# Side-chain replacements in a nanobody against a periplasmic heavy metal sensor

The target was a periplasmic heavy metal sensor from Alphaproteobacteria, possibly a single domain of it.

Target sequence: MTEDQRTRVQELHAAMQAEAIPLGERLITQETDLDRQFATKAVTPVSLQAATAEIGATQAALRLAHLRYHLSTLDVLTPEQGRRYGELRGYQASGGHGHGHKGHH

Starting nanobody, numbered sequentially along the chain, as is the target: EVQLVESGGGLVQTGDSLRLSCAASGSIFDAFLMAWFRQAPGKQRELVARVFDNGPPKYADFAKVRFTISRDTAKQTVYLQMSSLRPEDTAVYYCAVVAESNLYWGQGTQVTVSS

Backbone model:
Amino acid sequence: MTEDQRTRVQELHAAMQAEAIPLGERLITQETDLDRQFATKAVTPVSLQAATAEIGATQAALRLAHLRYHLSTLDVLTPEQGRRYGELRGYQASGGHGHGHKGHH
Amino acid sequence: EVQLVESGGGLVQTGDSLRLSCAASGSIFDAFLMAWFRQAPGKQRELVARVFDNGPPKYADFAKVRFTISRDTAKQTVYLQMSSLRPEDTAVYYCAVVAESNLYWGQGTQVTVSS
């Protein structure tokens, strides 16, 4: 990567982490609360449904934050750099790197 | 499958120091938050400290002066340096890691501080 590309990717990474950090802390709190509900036998079908829905929403937001960062990083890279980045991240089909032509550029 | 393994716990005396380590046994992709929690008998699990890749650590009030969290991202390891230990620090200490959308916990390491 050029120095300019490195700086841009570092900025994108920092922005992703700023978004992800409060979500990660929220996920820890949500999971700890659900564990406590089971440990104290306070869990009910209604509370379980609510807790799992909240956890799921937090996990979806975290996944979006990370995938948005990867997508933005690909926009900074050259086509060849982007291909290698995709291989390292596992965006290829299973075994696809060794199976011939790739659809990711 | 990712497993977190804590080490460094044990029986010590008041005033002693301990260094806890938590290492991943598999690849954790995009780990961005690592933390230590503790649970004393009959109490809820509570945050001790947490750290990000590029941010300052955050500590619980009881830990701010006496404990230091650090990480080695190349080794996928988080540490907790504990000094001036007191009997009230007696607990099972757990590490936690958030990577992408997943939370991983270690099985815990016992710290016992005798008077």

All structures and effects described here are a model's predictions, and none has been checked by experiment.

1. The nanobody replacements F29L in CDR1 and R50Y in CDR2 together left predicted binding about the same. F29 had rested against the target's R89, whereas leucine found no steady partner. Tyrosine still lay against the target's E25, with a hydrogen bond in place of the arginine's salt bridge. The pose shifted: the binder's K58 paired with E25, and several contacts along that target helix were rearranged. The new ion pair may have compensated for the old one. The starting design remained the reference, the best design so far.

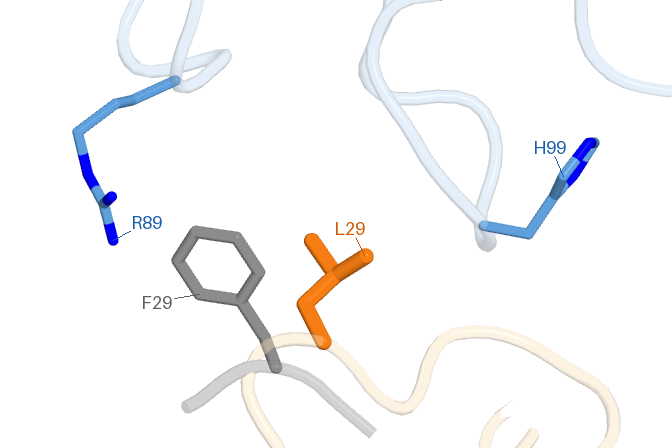
Close-up of F29L near target R89 and H99, with the old side chain in gray, the new one in orange and the target's residues in blue. Only one of the repeated predictions is pictured each time, with dashes for its possible hydrogen bonds; the description keeps to bonds found in a majority of the models.

2. With S101N in CDR3, the nanobody was about as likely to bind as the reference, by the model. Serine had made a backbone hydrogen bond to the target's Q59 and packed against Q59 and R63. Asparagine kept these interactions and also reached the target's L62. The added contact brought no evident benefit, and the variant was set aside.

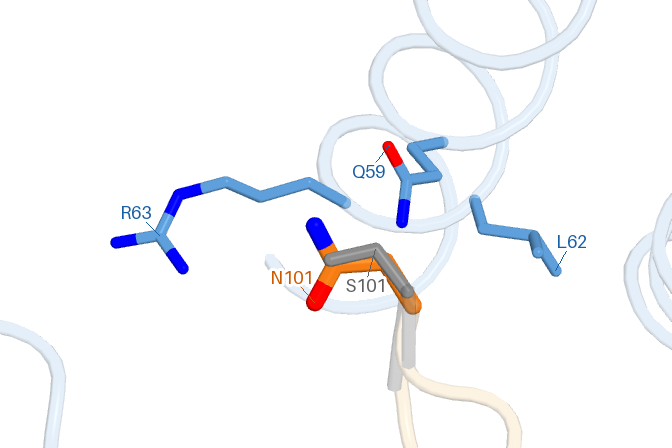
Close-up of S101N with target Q59, L62 and R63.

3. The adjacent CDR3 replacements S101L and N102L were predicted to weaken binding greatly. In the reference, S101 sat against the target's Q59 and R63, while N102 only grazed L27 and Q59. The double-leucine variant could not be placed on the target with any confidence, so its contacts offered no explanation. Two nonpolar side chains may have suited this partly polar site poorly, or altered the loop's shape. Neither was kept.

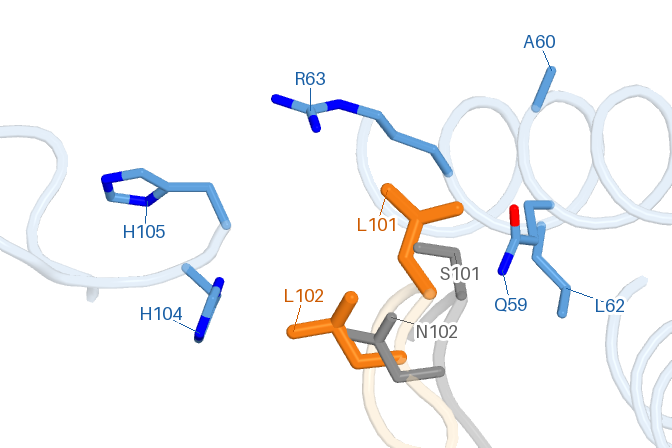
Close-up of S101L and N102L with target Q59, A60, L62, R63, H104 and H105.

4. Removing the side chain at position 101, in S101G, made little difference to predicted binding. Glycine only brushed the target's Q59, L62 and R63, and the backbone hydrogen bond to Q59 disappeared. The binder's F32, L33 and V98 also lost contact with target G24, E25 and I28, respectively. That these losses were tolerated suggested that the serine's interactions were not essential. The reference was unchanged.

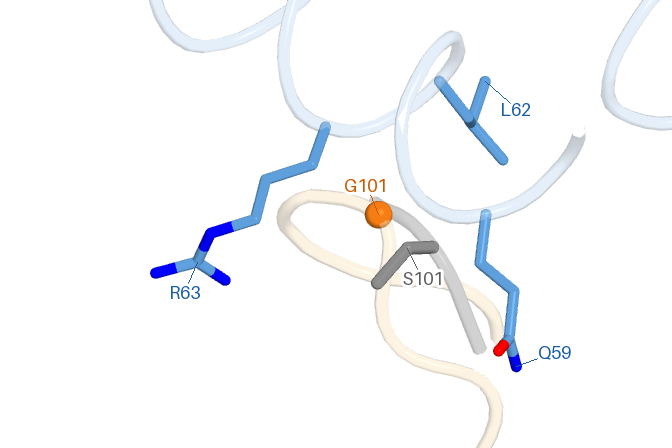
Close-up of S101G with target Q59, L62 and R63.

5. A variant combining F29E with S101N was more likely to bind, by the model. Where phenylalanine had simply packed against the target's R89, glutamate formed a salt bridge with it. N101 again kept the backbone hydrogen bond to target Q59 and added contact with L62. Since S101N alone had been neutral, the gain probably came from F29E or from the two acting together. A polar side chain may have suited the surroundings of a charged arginine better than an aromatic ring did. Both replacements passed into the new reference.

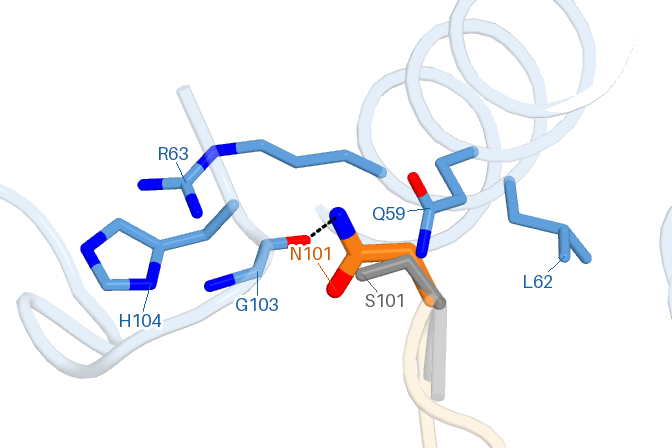
Close-up of S101N with target Q59, L62, R63, G103 and H104.

6. F52A, in CDR2, was predicted to strengthen binding. The phenylalanine had touched both I21 and E25 of the target, and alanine retained only I21. The contacts alone did not account for the gain. One possibility was that the ring had crowded the helix beside the charged E25, whereas a methyl group could meet the isoleucine without doing so. This variant became the reference.

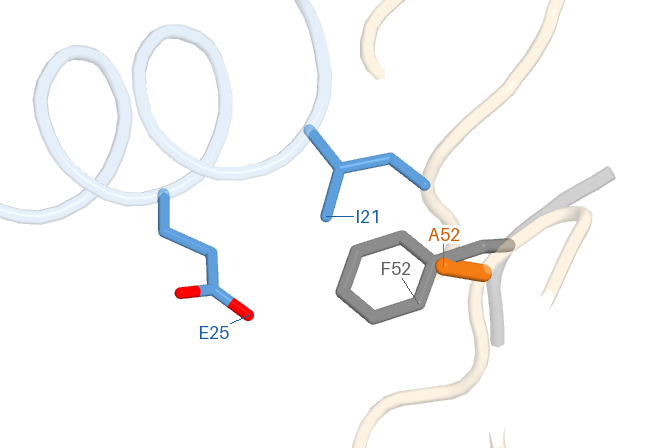
Close-up of F52A with target I21 and E25.

7. Exchanging one basic residue for another in CDR2, K58R, had no appreciable effect on predicted binding. Lysine and arginine both lay at the fringe of the interface, hardly reaching the target's E25. Elsewhere, the framework residue Q44 gained a hydrogen bond to the target's R36, without evident advantage. The reference kept its lysine.

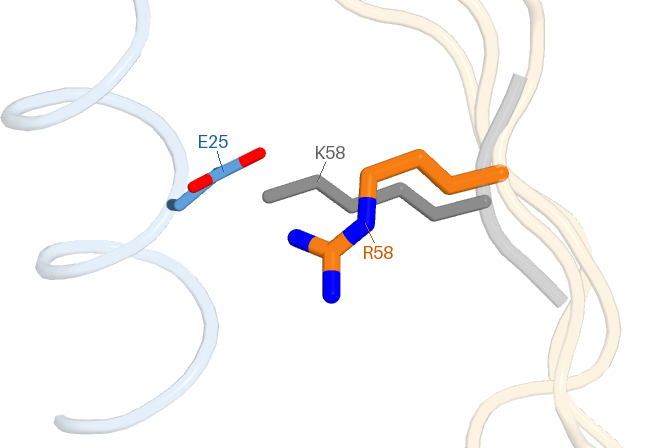
Close-up of K58R with target E25.

8. Together, D53S in CDR2 and L103P in CDR3 made the nanobody less likely to bind, by the model. Serine preserved the aspartate's hydrogen bond to the target's Q17 but no longer packed against it. L103 had spanned target L27, I28 and E31, and proline lost I28. Proline has a shorter reach and also restricts the backbone, which made it a plausible cause, although this variant could not separate the two effects. Both replacements were dropped.

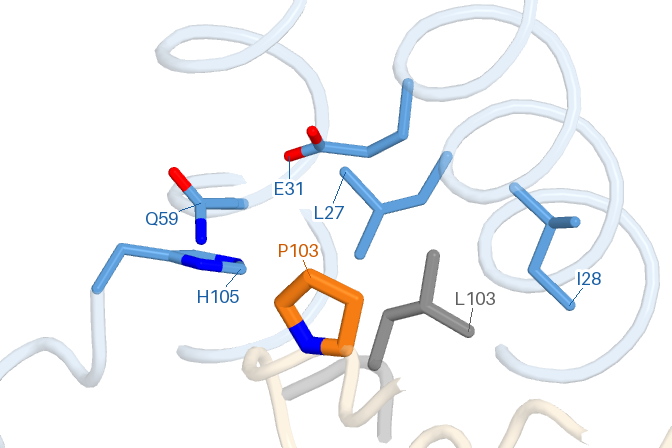
Close-up of L103P with target L27, I28, E31, Q59 and H105.

9. The pair E29G and L103R was predicted to weaken binding severely. Glycine gave up the salt bridge to the target's R89, which gained the binder's E100 as a partner. R103 formed a salt bridge with target E31 and still touched L27, but left I28. In addition, the binder's D30 and D53 stopped packing against target H66 and Q17, and N101 lost its backbone hydrogen bond to Q59. A charge beside the nonpolar patch, a more flexible CDR1, or both could have unsettled the interface. The new ion pairs did not make up for the losses, and the reference stood.

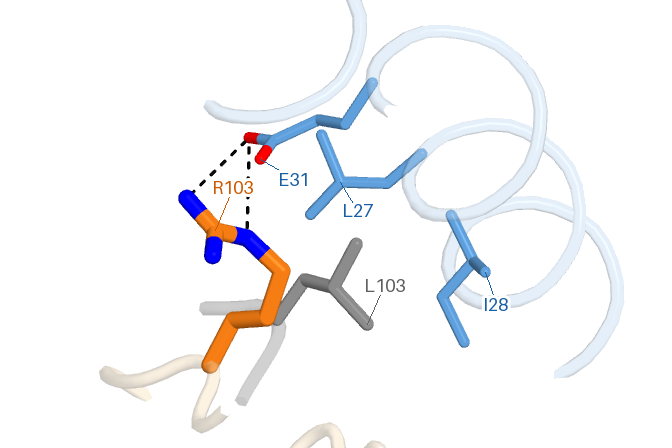
Close-up of L103R with target L27, I28 and E31.

10. Lengthening an acidic side chain in CDR1, with D30E, left the modelled likelihood of binding essentially unchanged. Like aspartate, glutamate lay against the target's H66 and formed a salt bridge with R89. The site apparently had room for an extra methylene group but gained nothing from it, so D30 was retained.

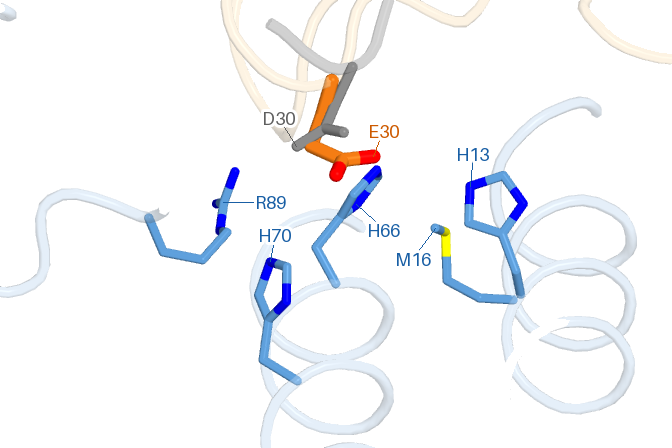
Close-up of D30E with target H13, M16, H66, H70 and R89.

11. When V98L and E100G were introduced together in CDR3, binding was predicted to weaken. Leucine touched the same target residues as valine, G24 and I28, but the binder's L33 lost contact with both, and L103 came away from target L27. Glycine, replacing a glutamate that had packed on target H66, made only glancing contact with L62 and H66. The larger leucine may have held its neighbors off the helix, though this variant alone could not assign the loss. It was not carried forward.

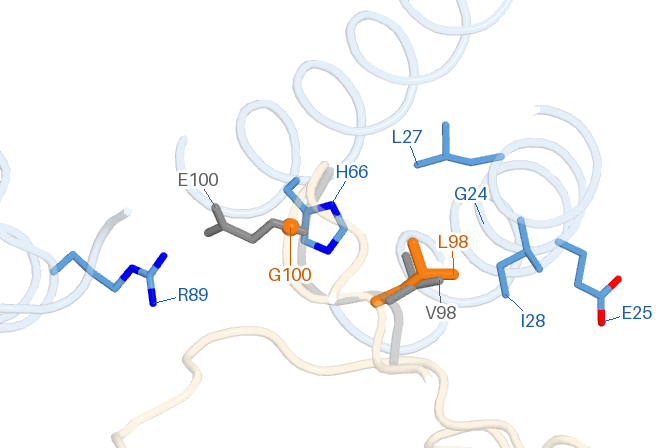
Close-up of V98L and E100G with target G24, E25, L27, I28, H66 and R89.

12. L103I lowered the likelihood of binding, by the model. Isoleucine met the same target residues as leucine, L27, I28 and E31, and the only contact lost was between the binder's N101 and the target's R63. The contacts therefore explained little. Because the two side chains are isomers, the result pointed to shape: branching next to the backbone may have changed how CDR3 lay on the target. Leucine stayed in the reference.

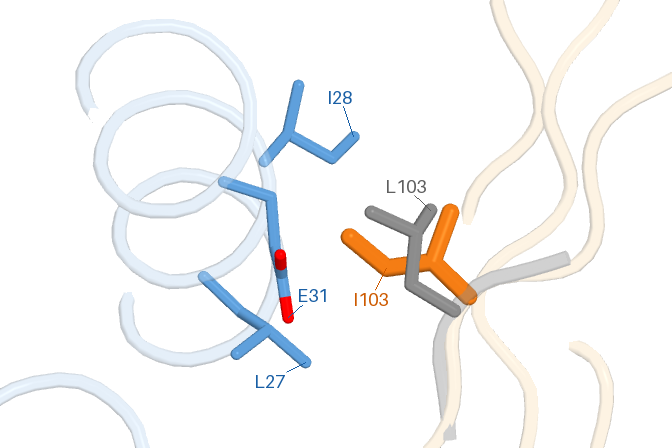
Close-up of L103I with target L27, I28 and E31.

13. The replacement V98T was predicted to weaken binding. Valine had packed against the target's G24 and I28, whereas threonine only skimmed G24, L27 and I28, and the binder's L103 lost its contact with L27. Threonine is close to valine in shape but has a hydroxyl in place of one methyl group. This nonpolar patch probably offered little in return for stripping water from that hydroxyl. Valine was kept.

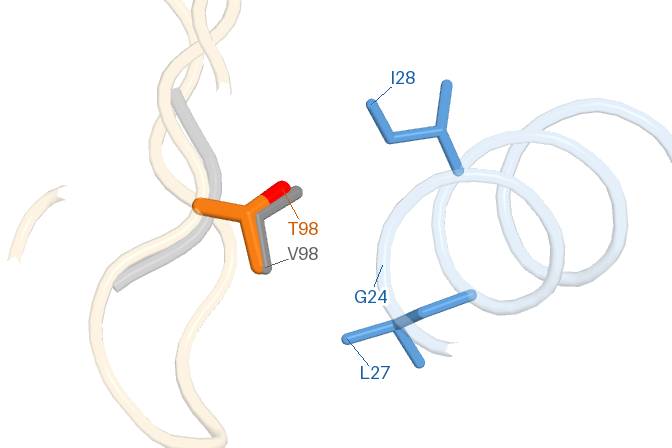
Close-up of V98T with target G24, L27 and I28.

14. With D53G in CDR2, the nanobody became more likely to bind, by the model. Aspartate had packed against the target's Q17 and formed a hydrogen bond with it, while glycine made only faint contact with Q17 and I21. The gain thus had no source in the contacts. Glycine may have allowed a more comfortable loop conformation, or avoided the cost of partly burying a carboxylate. The result also made L103P the likelier liability in variant 8, although serine itself was never tried alone. The variant was adopted as the reference.

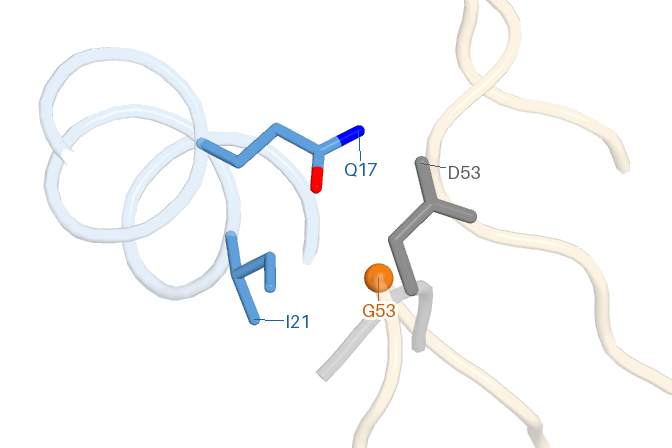
Close-up of D53G with target Q17 and I21.

15. On its own, E100G left predicted binding much as it was. The glutamate's packing against the target's H66 gave way to marginal contact with L62 and H66, so that side chain appeared dispensable. This implicated V98L in the loss seen in variant 11, with the caveat that the reference had since acquired G53. E100 was retained.

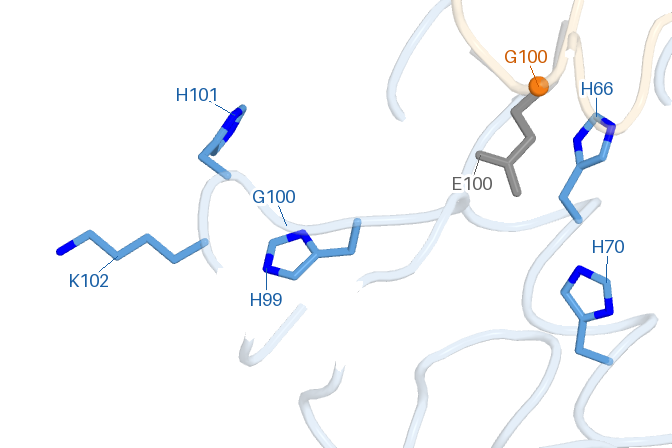
Close-up of E100G with target H66, H70, H99, G100, H101 and K102.

16. The CDR1 variant M34R was neither more nor less likely to bind, by the model. Methionine had no lasting contact with the target, and arginine made none either. Position 34 usually points into the core of a nanobody, so this result should not be read as showing that the fold would tolerate a charge there. The replacement was not kept.

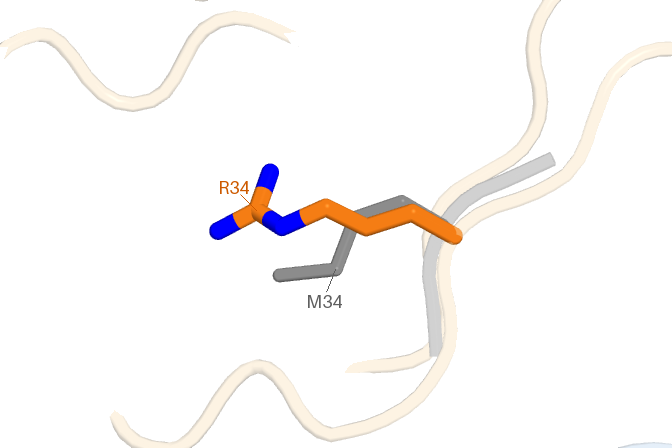
Close-up of M34R, with no target residue near enough to be drawn.

17. E29S produced no clear change in predicted binding. Serine lost the glutamate's salt bridge to the target's R89 and established no steady contact in its place. The gain in variant 5 may therefore have owed more to exchanging phenylalanine for a polar residue than to the ion pair itself. The loss of this bridge also seemed insufficient to explain the large drop in variant 9. The reference kept E29.

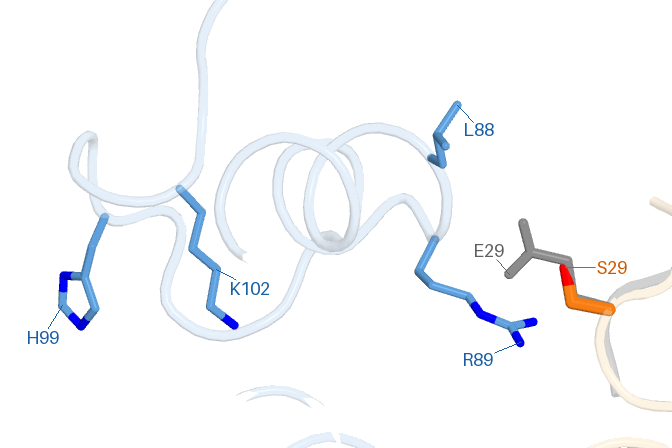
Close-up of E29S with target L88, R89, H99 and K102.

18. After the replacement D30Q, the modelled likelihood of binding remained about level. Glutamine still lay against the target's H66, but formed a hydrogen bond with H70 instead of the salt bridge with R89. A neutral polar residue thus seemed to serve as well as an acid here, at least with the binder's E29 still available to R89. The reference did not change.

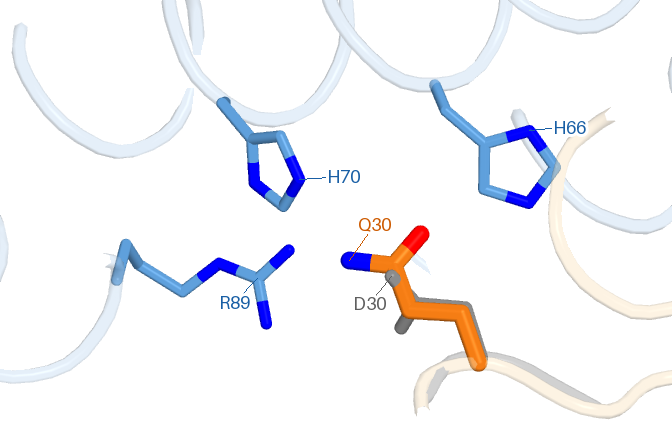
Close-up of D30Q with target H66, H70 and R89.

19. Two basic replacements in CDR3, E100K and N101R, were together predicted to leave binding roughly unaltered. K100 kept the contact with the target's H66 but brought a positive charge close to R89. R101 kept the backbone hydrogen bond to target Q59 and the packing on Q59 and R63, while losing L62 and placing its charge near that of R63. The binder's E29 also lost its bridge to R89, and D30 its packing on H66. The contacts did not explain why so little changed, though long, flexible side chains may have let water screen the like charges. Neither replacement was adopted.

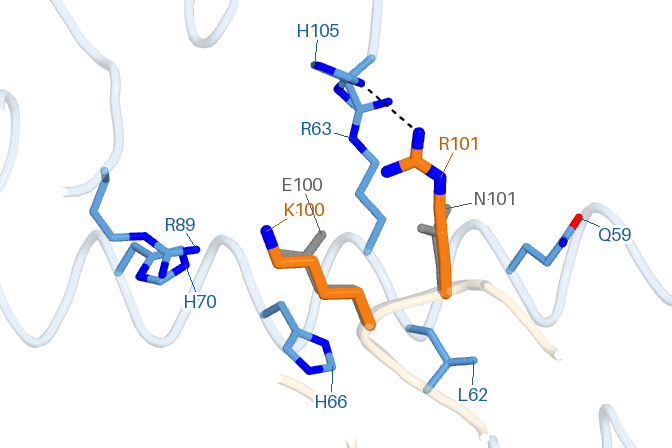
Close-up of N101R and E100K with target Q59, L62, R63, H66, H70, R89 and H105.

The best design overall was variant 14, which carried F29E, F52A, D53G and S101N. By the model, it was far more likely to bind than the starting nanobody, and its interface was predicted with confidence.

Final sequence: EVQLVESGGGLVQTGDSLRLSCAASGSIEDAFLMAWFRQAPGKQRELVARVAGNGPPKYADFAKVRFTISRDTAKQTVYLQMSSLRPEDTAVYYCAVVAENNLYWGQGTQVTVSS

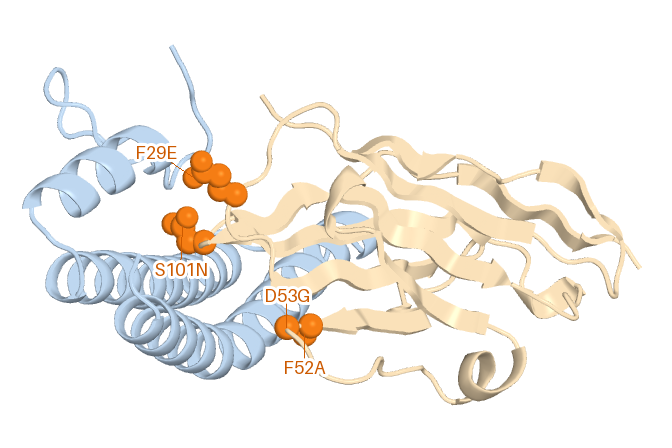
The whole final complex, with the target in pale blue, the binder in pale orange and the side chains that differ from the start as orange spheres.

Against this target, the predictions favored close nonpolar packing on the helical face formed by G24, L27 and I28. The binder's V98 and L103 appeared the most demanding of the positions tested. Position 98 seemed to need a compact nonpolar side chain, since threonine and probably the larger leucine weakened predicted binding. At 103, leucine outperformed even isoleucine, and the variants containing proline or arginine also fared worse. The binder's L33, F37 and W105 joined this packing on target I28, F32 spanned A20, I21, G24, L62 and H66, and Q44 formed a hydrogen bond with R36. None of these five was varied, so their role rested on the modelled structure alone.

Opposite the target's Q17 and I21, the predictions favored very small residues, alanine at 52 and glycine at 53, even at the expense of contacts. The polar margins were more permissive. The binder's E29 and D30 paired with target R89, and R50 with E25, but each could be exchanged for a neutral polar residue in a variant with little predicted cost. Positions 100 and 101 accepted glycine or basic residues, although leucines at both 101 and 102 left no reliable pose. Overall, the predictions favored preserving the fit of the nonpolar center, keeping CDR2 small at 52 and 53, and avoiding any trade of that central packing for an extra salt bridge.